Substitutions in a minibinder against a Sphingomonas SCP domain protein

The target was an SCP domain-containing protein from Sphingomonas, possibly just one domain of the full protein.

Target sequence: MMNAAFVQDTLALHNSERARMGVAPLAWDPELARAAAAYADELARKNDFRHSPMSARPNQGENLWMGTRGAYSTQEKYDGWLSEKSLYRAGVFPNVSRNGNWAAVGHYTQMVWSGSQRVGCAIRSSGSSDVLVCRYFPAGNVMGRAAV

The site was made largely of loops, with some strand and helix, and offered a mix of aromatic side chains, methionines and arginines. The binder was a 76-residue minibinder.

Starting sequence: MLIDLGEIRIEDESDEETIEEYNPPSDPSALSGLSPSILSFIRSVIEANPDQLPNLFVRVEREKGGIATLSFYLKI

Folding the sequences together gives this model.
Amino acid sequence: MMNAAFVQDTLALHNSERARMGVAPLAWDPELARAAAAYADELARKNDFRHSPMSARPNQGENLWMGTRGAYSTQEKYDGWLSEKSLYRAGVFPNVSRNGNWAAVGHYTQMVWSGSQRVGCAIRSSGSSDVLVCRYFPAGNVMGRAAV
Amino acid sequence: MLIDLGEIRIEDESDEETIEEYNPPSDPSALSGLSPSILSFIRSVIEANPDQLPNLFVRVEREKGGIATLSFYLKI
């Protein structure tokens, strides 16, 4: 039953950064978390790392993290996404990265996407891998719109 | 091993529901049905990942209402 502390930590990490960026906090969504857990289990079992199809998550954004099992704390996993802020530049998608590559900041921009209202995340492990999945509703990273 | 490179939603001219995947996403004849906006995003990812073209995949999912979702990843 690590879920209560994990939920609090996940919300704090997202909402502290969203507050710094002037956007409204995310609310936890248990249905998004359940779906995230199911997909994290699938990725960990298959040792596969690709986004789920849109038919499985209509109007939901998705952030993925995979790494060596037991090697990274929950905070270190999220820091992998938050560190993208160093390349982030305010603007209209896809013009949101200092290096010209929107994909280099895409996890960060989904975390702070002003249009997103709810989040649900899960960490699952199988074999040699830990997998973190977060689902967001409504989806972020939309061309022609600003994240913040 | 597959490495997620990101996902973006864009307006697309097609109103069909389709899922297509390309590797490498550089053959002009295979890409001929894709809009200029989609092609521009594919090009930007190729340029950001030099020397990775054979390992680069893009999945293009079209939804009703003219919305496409592009997902990019590397297989290494």

All structures and effects on binding described here were computed, by predicting each complex and rating its interface, and none was measured. Each mutant was made from and compared with the working design, meaning the best design up to that point.

1. R9Q, F41I and S44Q together were expected to help. On the binder's first strand, Arg9 had packed on target Met54, Ala139 and Val142 but sat near the like charge of target Arg57. Gln9 kept the Val142 contact and the backbone hydrogen bonds to target Asn141 and Met143. On the second helix, Ile41 covered target Pro94, Trp102 and Met143 as Phe41 had, while Gln44 rested against Trp102, which Ser44 had only grazed. Elsewhere, binder Glu61 gained a hydrogen bond to the backbone of target Ser55, and binder Asp4 lost one to target His107. Less repulsion and better coverage of the tryptophan were plausible reasons, though no substitution was tested alone. This mutant became the working design.

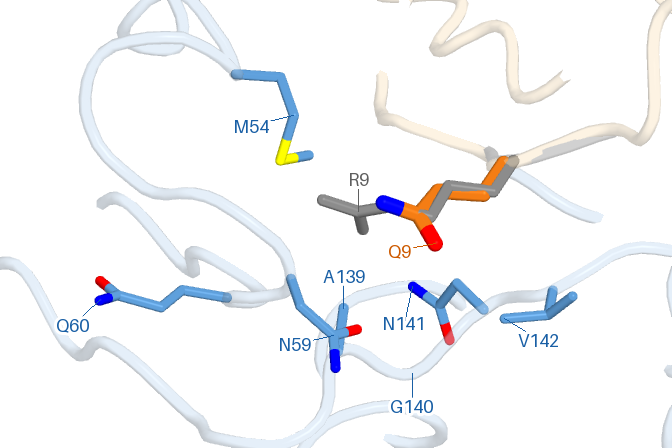
R9Q near target Met54, Ala139, Asn141 and Val142, with the old side chain in gray, the new one in orange and target residues in blue. The close-ups each come from a single predicted structure, whose polar contacts are dashed; only those that persist from model to model count as bonds in the text.

2. I3V was expected to make little difference. In the binder's N-terminal loop, both isoleucine and valine only brushed target Phe49, so removing a carbon apparently changed little at the interface. The working design kept Ile3.

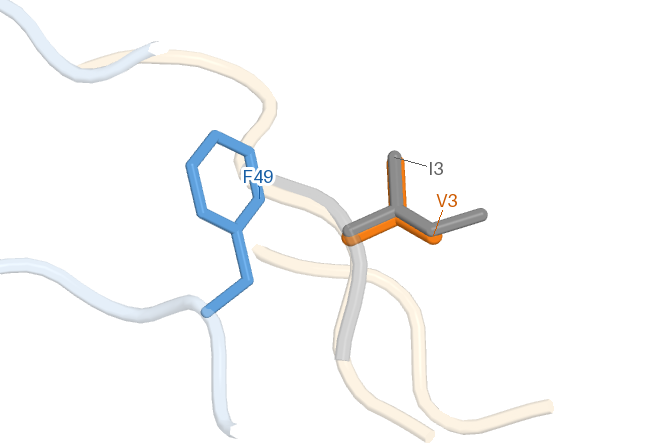
I3V beside target Phe49.

3. E61W, on the binder's third strand, was expected to hurt. Glu61 had packed on target Pro53 and Met54 and hydrogen-bonded to the backbone of Met54 and Ser55. Tryptophan lay against target His51, Ser52 and Pro53 without those bonds, and binder Arg59 lost its bond to the Ser52 backbone, although binder Asp4 regained its bond to target His107. A carboxylate can accept hydrogen bonds from backbone amides, a job for which the indole was probably a poor replacement. Glu61 stayed.

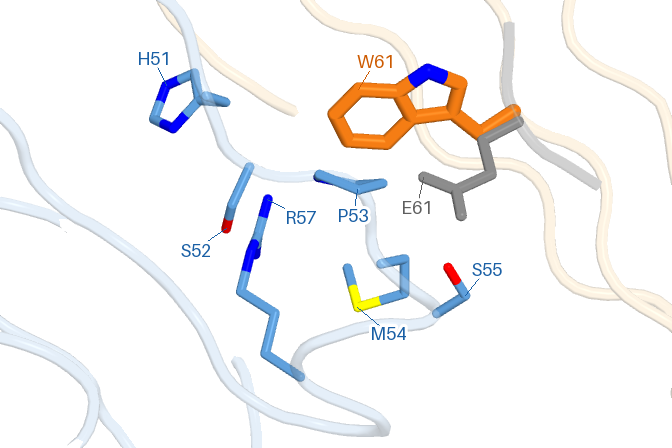
E61W with target His51, Ser52, Pro53, Met54 and Ser55.

4. E61K was expected to hurt badly. The prediction could not place this mutant reliably on the target, so there were no new contacts to read. Like tryptophan, lysine could not stand in for glutamate as an acceptor, and its positive charge may have been a further liability on a stretch carrying target Arg50 and Arg57. The mutant was dropped.

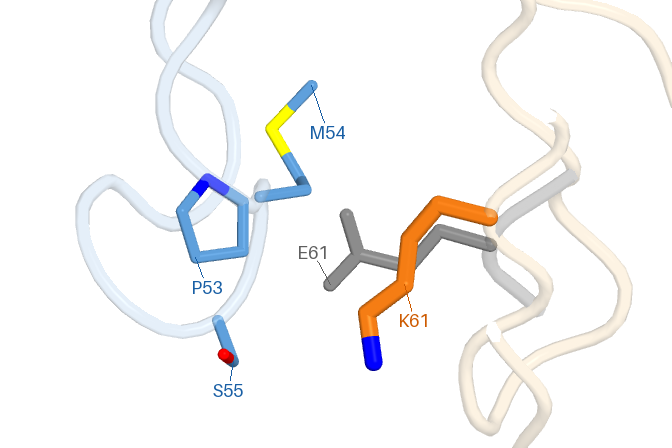
E61K with target Pro53, Met54 and Ser55.

5. Combining L2Q, A48I and E61I was expected to hurt a great deal. Binder Leu2 had packed on target Arg50, and binder Ala48, in the second helix, on target Asn101, but no dependable complex emerged after the change. Losing the Glu61 hydrogen bonds fitted the previous two results, though either of the other substitutions could have contributed. None was kept.

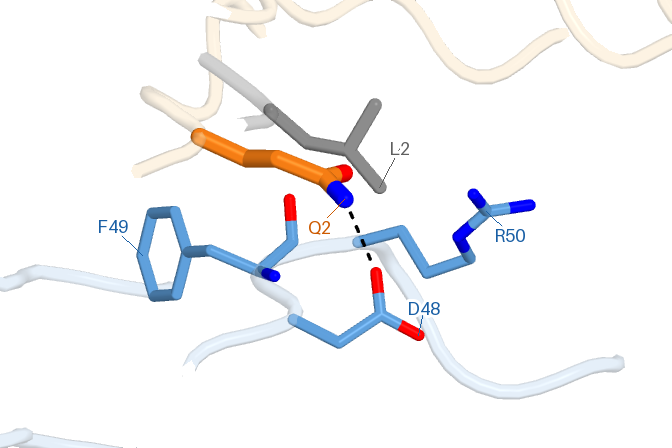
L2Q with target Asp48, Phe49 and Arg50.

6. The mutant carrying T18S, S37R and E63V was expected to help binding. Binder position 18, on the second strand, had no lasting target contact with either side chain, and position 37, on the second helix, only skimmed target Met143 before and after. On the third strand, Val63 took over from Glu63 against target Met54. A nonpolar neighbour may have suited that methionine better, but the contacts were essentially unchanged and did not single out a cause. All three entered the working design.

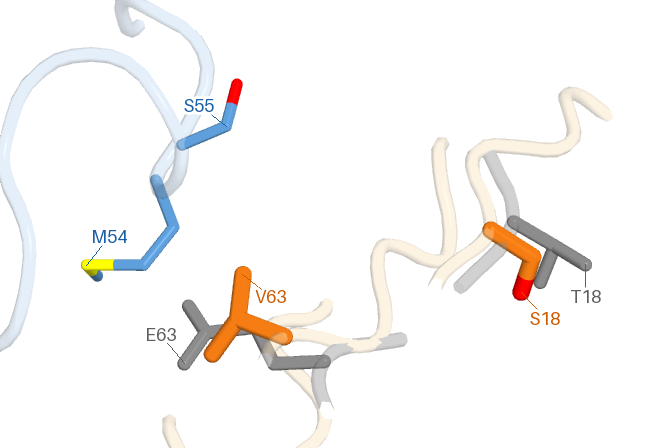
E63V and T18S, with target Met54 and Ser55.

7. Reverting one of them with R37S was expected to be about neutral. Ser37 packed on target Met143, where Arg37 had made only glancing contact, to no evident benefit. This suggested that the previous gain came from E63V, T18S or both. The working design retained Arg37.

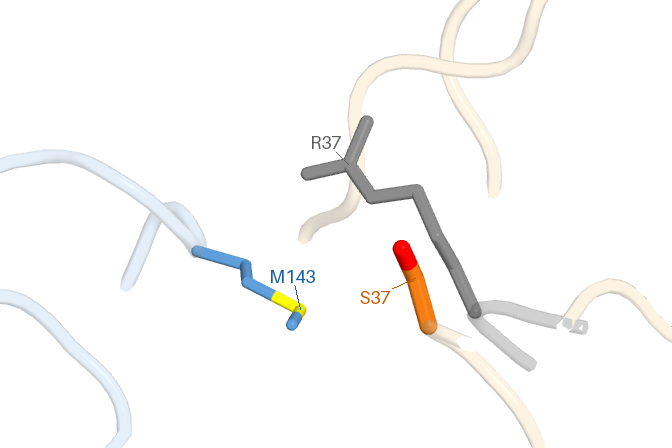
R37S beside target Met143.

8. E7N, on the binder's first strand, was expected to hurt severely. Glu7 had lain against target His51 and formed a salt bridge with target Arg57, and with asparagine there the binder had no credible placement. Asparagine is shorter and uncharged, so loss of the ion pair was the likely cause. As a lone substitution, it gave direct evidence that this position mattered, and Glu7 was kept.

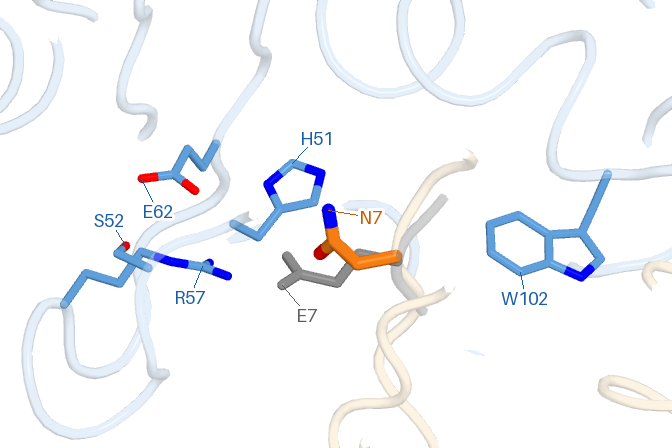
E7N with target His51, Ser52, Arg57, Glu62 and Trp102.

9. Adding a hydroxyl through F72Y was expected to hurt. Either ring, projecting from the binder's fourth strand, packed on target Trp102, so the contacts did not explain the difference. One possibility was the cost of putting a polar group in a greasy spot without a hydrogen-bond partner. Phe72 remained.

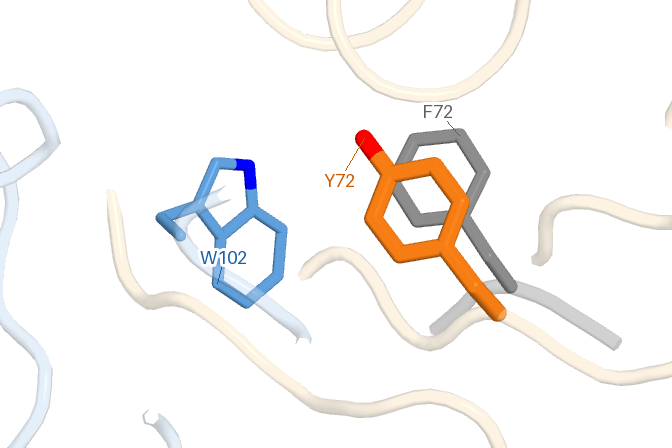
F72Y beside target Trp102.

10. E11L was expected to help. In the loop after the binder's first strand, Glu11 had formed a salt bridge with target Arg145, whereas Leu11 packed on target Val142. Salt bridges open to water often contribute little, and leucine may have gained more by extending the nonpolar contact beside binder Ile10 and target Met143. Leu11 was carried forward.

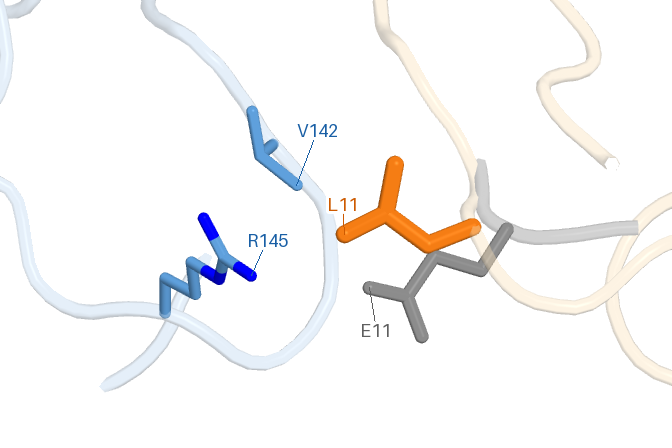
E11L with target Val142 and Arg145.

11. I3V came up again, and on the updated working design it was expected to help. Where Ile3 had hardly reached target Phe49, Val3 packed on target Trp81 and His107. The surrounding loop rearranged too: binder Met1 gained target Trp65 and Tyr72, binder Leu2 moved from target Arg50 to Phe49, and binder Asp4 gave up its packing and backbone hydrogen bond with Phe49. The benefit probably came from this new seating against aromatic residues. The contacts did not reveal why it had not happened in mutant 2, but the result of a substitution could evidently depend on its background. Val3 was adopted.

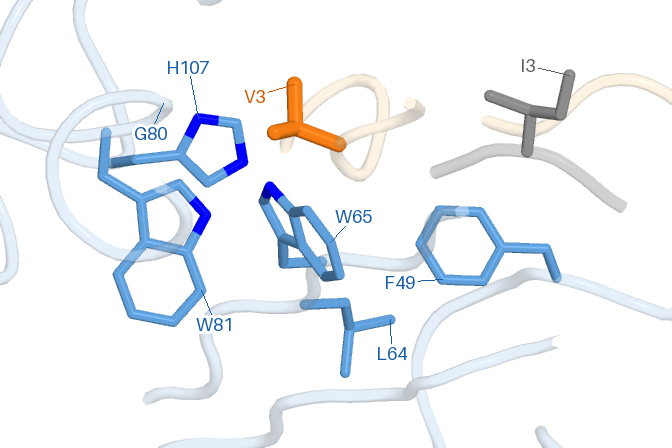
I3V, with the old binder laid onto the new pose, among target Phe49, Leu64, Trp65, Trp81 and His107.

12. Together, E7P, I10F and A48S were expected to hurt greatly, and the complex could not be modelled with confidence. Proline removed the binder's salt bridge to target Arg57 and is generally a poor fit in a strand. Binder Ile10 had packed on target Met143 and binder Ala48 on target Asn101, so those changes may have added to the damage, although losing Glu7 could have been enough. The working design was unchanged.

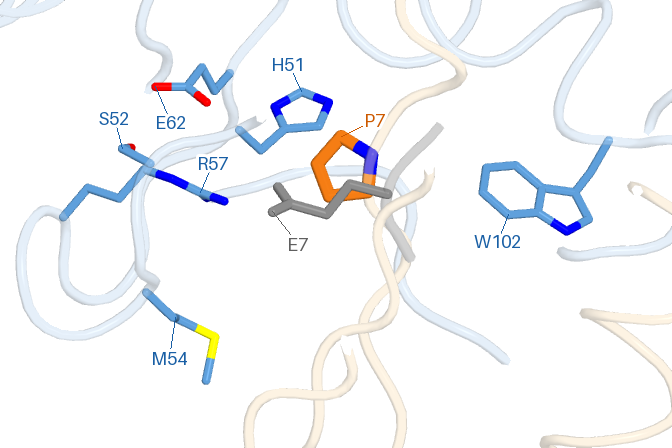
E7P with target His51, Met54, Arg57 and Trp102.

13. M1V, D4Y and E7I were expected to hurt sharply as a set. Binder Asp4 had hydrogen-bonded to target His51, His107 and the Leu64 backbone, a compact polar network that tyrosine would probably struggle to fit. The mutant also shortened binder Met1, which had reached target Trp65 and Tyr72, and removed the charge of Glu7. With no trustworthy structure and three simultaneous substitutions, the blame could not be divided, and all were discarded.

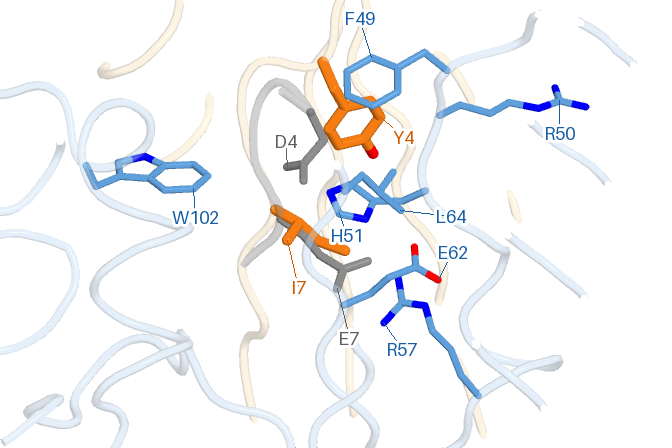
D4Y and E7I with target Phe49, His51, Arg57 and Leu64.

14. Three tryptophans, from E7W, I8W and L11W, were expected to hurt heavily. Binder Ile8 had nestled against target Phe93 and Trp102, and binder Leu11 against target Val142, but the mutant's position on the target was uncertain. The large rings may have crowded the first strand and its adjoining loop, and the Glu7 salt bridge was again unavailable. This set was not retained.

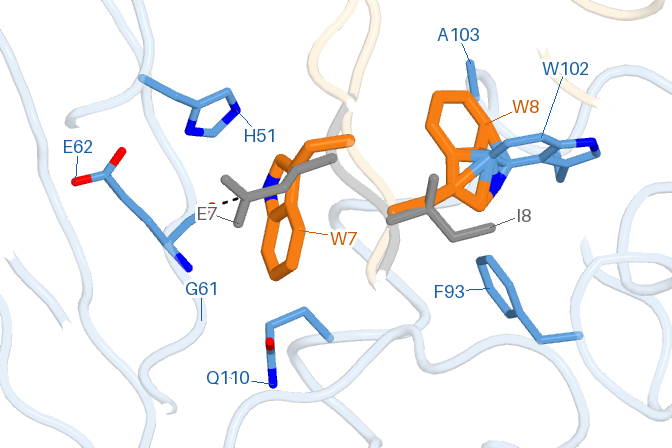
E7W and I8W with target His51, Glu62, Phe93 and Trp102.

15. The combination of Q9M, Q44K and E61K was expected to hurt by a wide margin. It replaced binder Gln9 beside target Val142 and binder Gln44 on target Trp102, and yielded no reliable binding arrangement. Since E61K alone had done similar damage on an earlier working design, the result said little about the other two substitutions. None was carried forward.

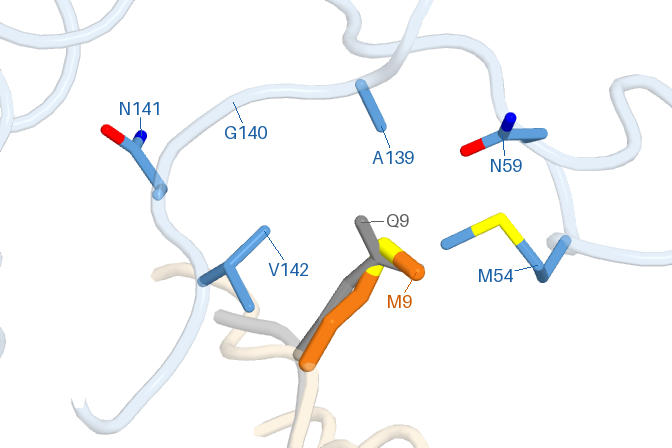
Q9M with target Met54, Ala139, Asn141 and Val142.

16. Q9E was expected to hurt. Glu9 kept the backbone hydrogen bonds to target Asn141 and Met143 and the packing on Val142. The losses appeared at the binder's N-terminus, where Met1 left target Trp65 and Tyr72, and Leu2 lost a backbone hydrogen bond with target Met66. Binder Leu2 and Asp4 returned to target Arg50 and Phe49, respectively, and binder Ile8 picked up target Met143. This looked like a partial undoing of the seating in mutant 11, though the local contacts did not explain why a charge at position 9 would cause it. Gln9 stayed.

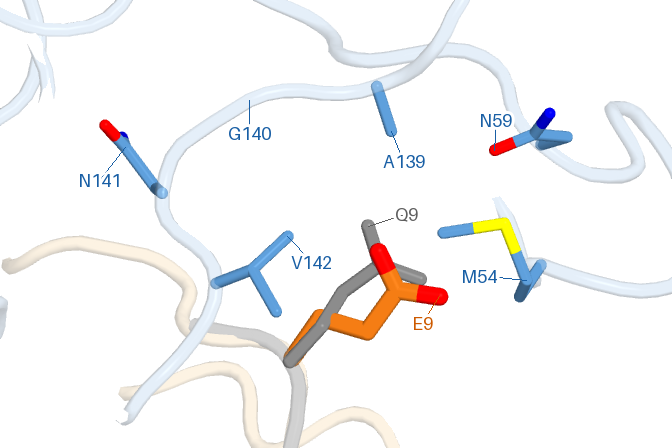
Q9E with target Met54, Ala139, Asn141 and Val142.

The best design overall was mutant 11, which carried I3V, R9Q, E11L, T18S, S37R, F41I, S44Q and E63V. It was predicted to be far better than the starting design, with a confidently modelled interface.

Final sequence: MLVDLGEIQILDESDEESIEEYNPPSDPSALSGLSPRILSIIRQVIEANPDQLPNLFVRVERVKGGIATLSFYLKI

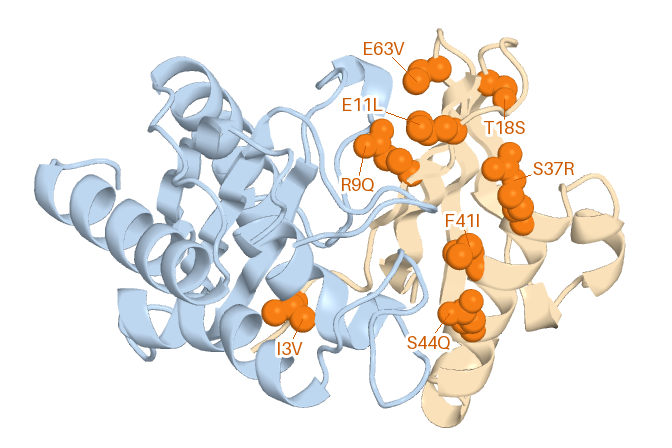
The whole final complex, with the target in pale blue, the binder in pale orange and side chains that differ from the start as orange spheres.

Against this target, the predictions most clearly favored two binder glutamates: Glu7 paired with target Arg57, and Glu61 bonded to the backbone of target Met54 and Ser55. Every mutant that replaced either was expected to hurt. Binder Asp4 supplied another polar anchor at target His51 and His107, though it was never changed alone. At binder position 9, whose backbone paired with target Asn141 and Met143, neutral glutamine was preferred to glutamate.

Around those anchors, the predictions favored mostly nonpolar side chains of moderate size. Binder Val3 met target Trp81 and His107, Met1 reached target Trp65 and Tyr72, and Ile10 and Leu11 covered target Met143 and Val142. Binder Ile8, Ile41, Gln44, Val45 and Phe72 surrounded target Trp102. The predictions argued against removing either anchoring glutamate, putting a positive charge at binder position 61 or a negative one at 9, and adding a hydroxyl at 72. Bulky aromatics in and around the first strand also looked risky, but were only tried alongside the loss of Glu7.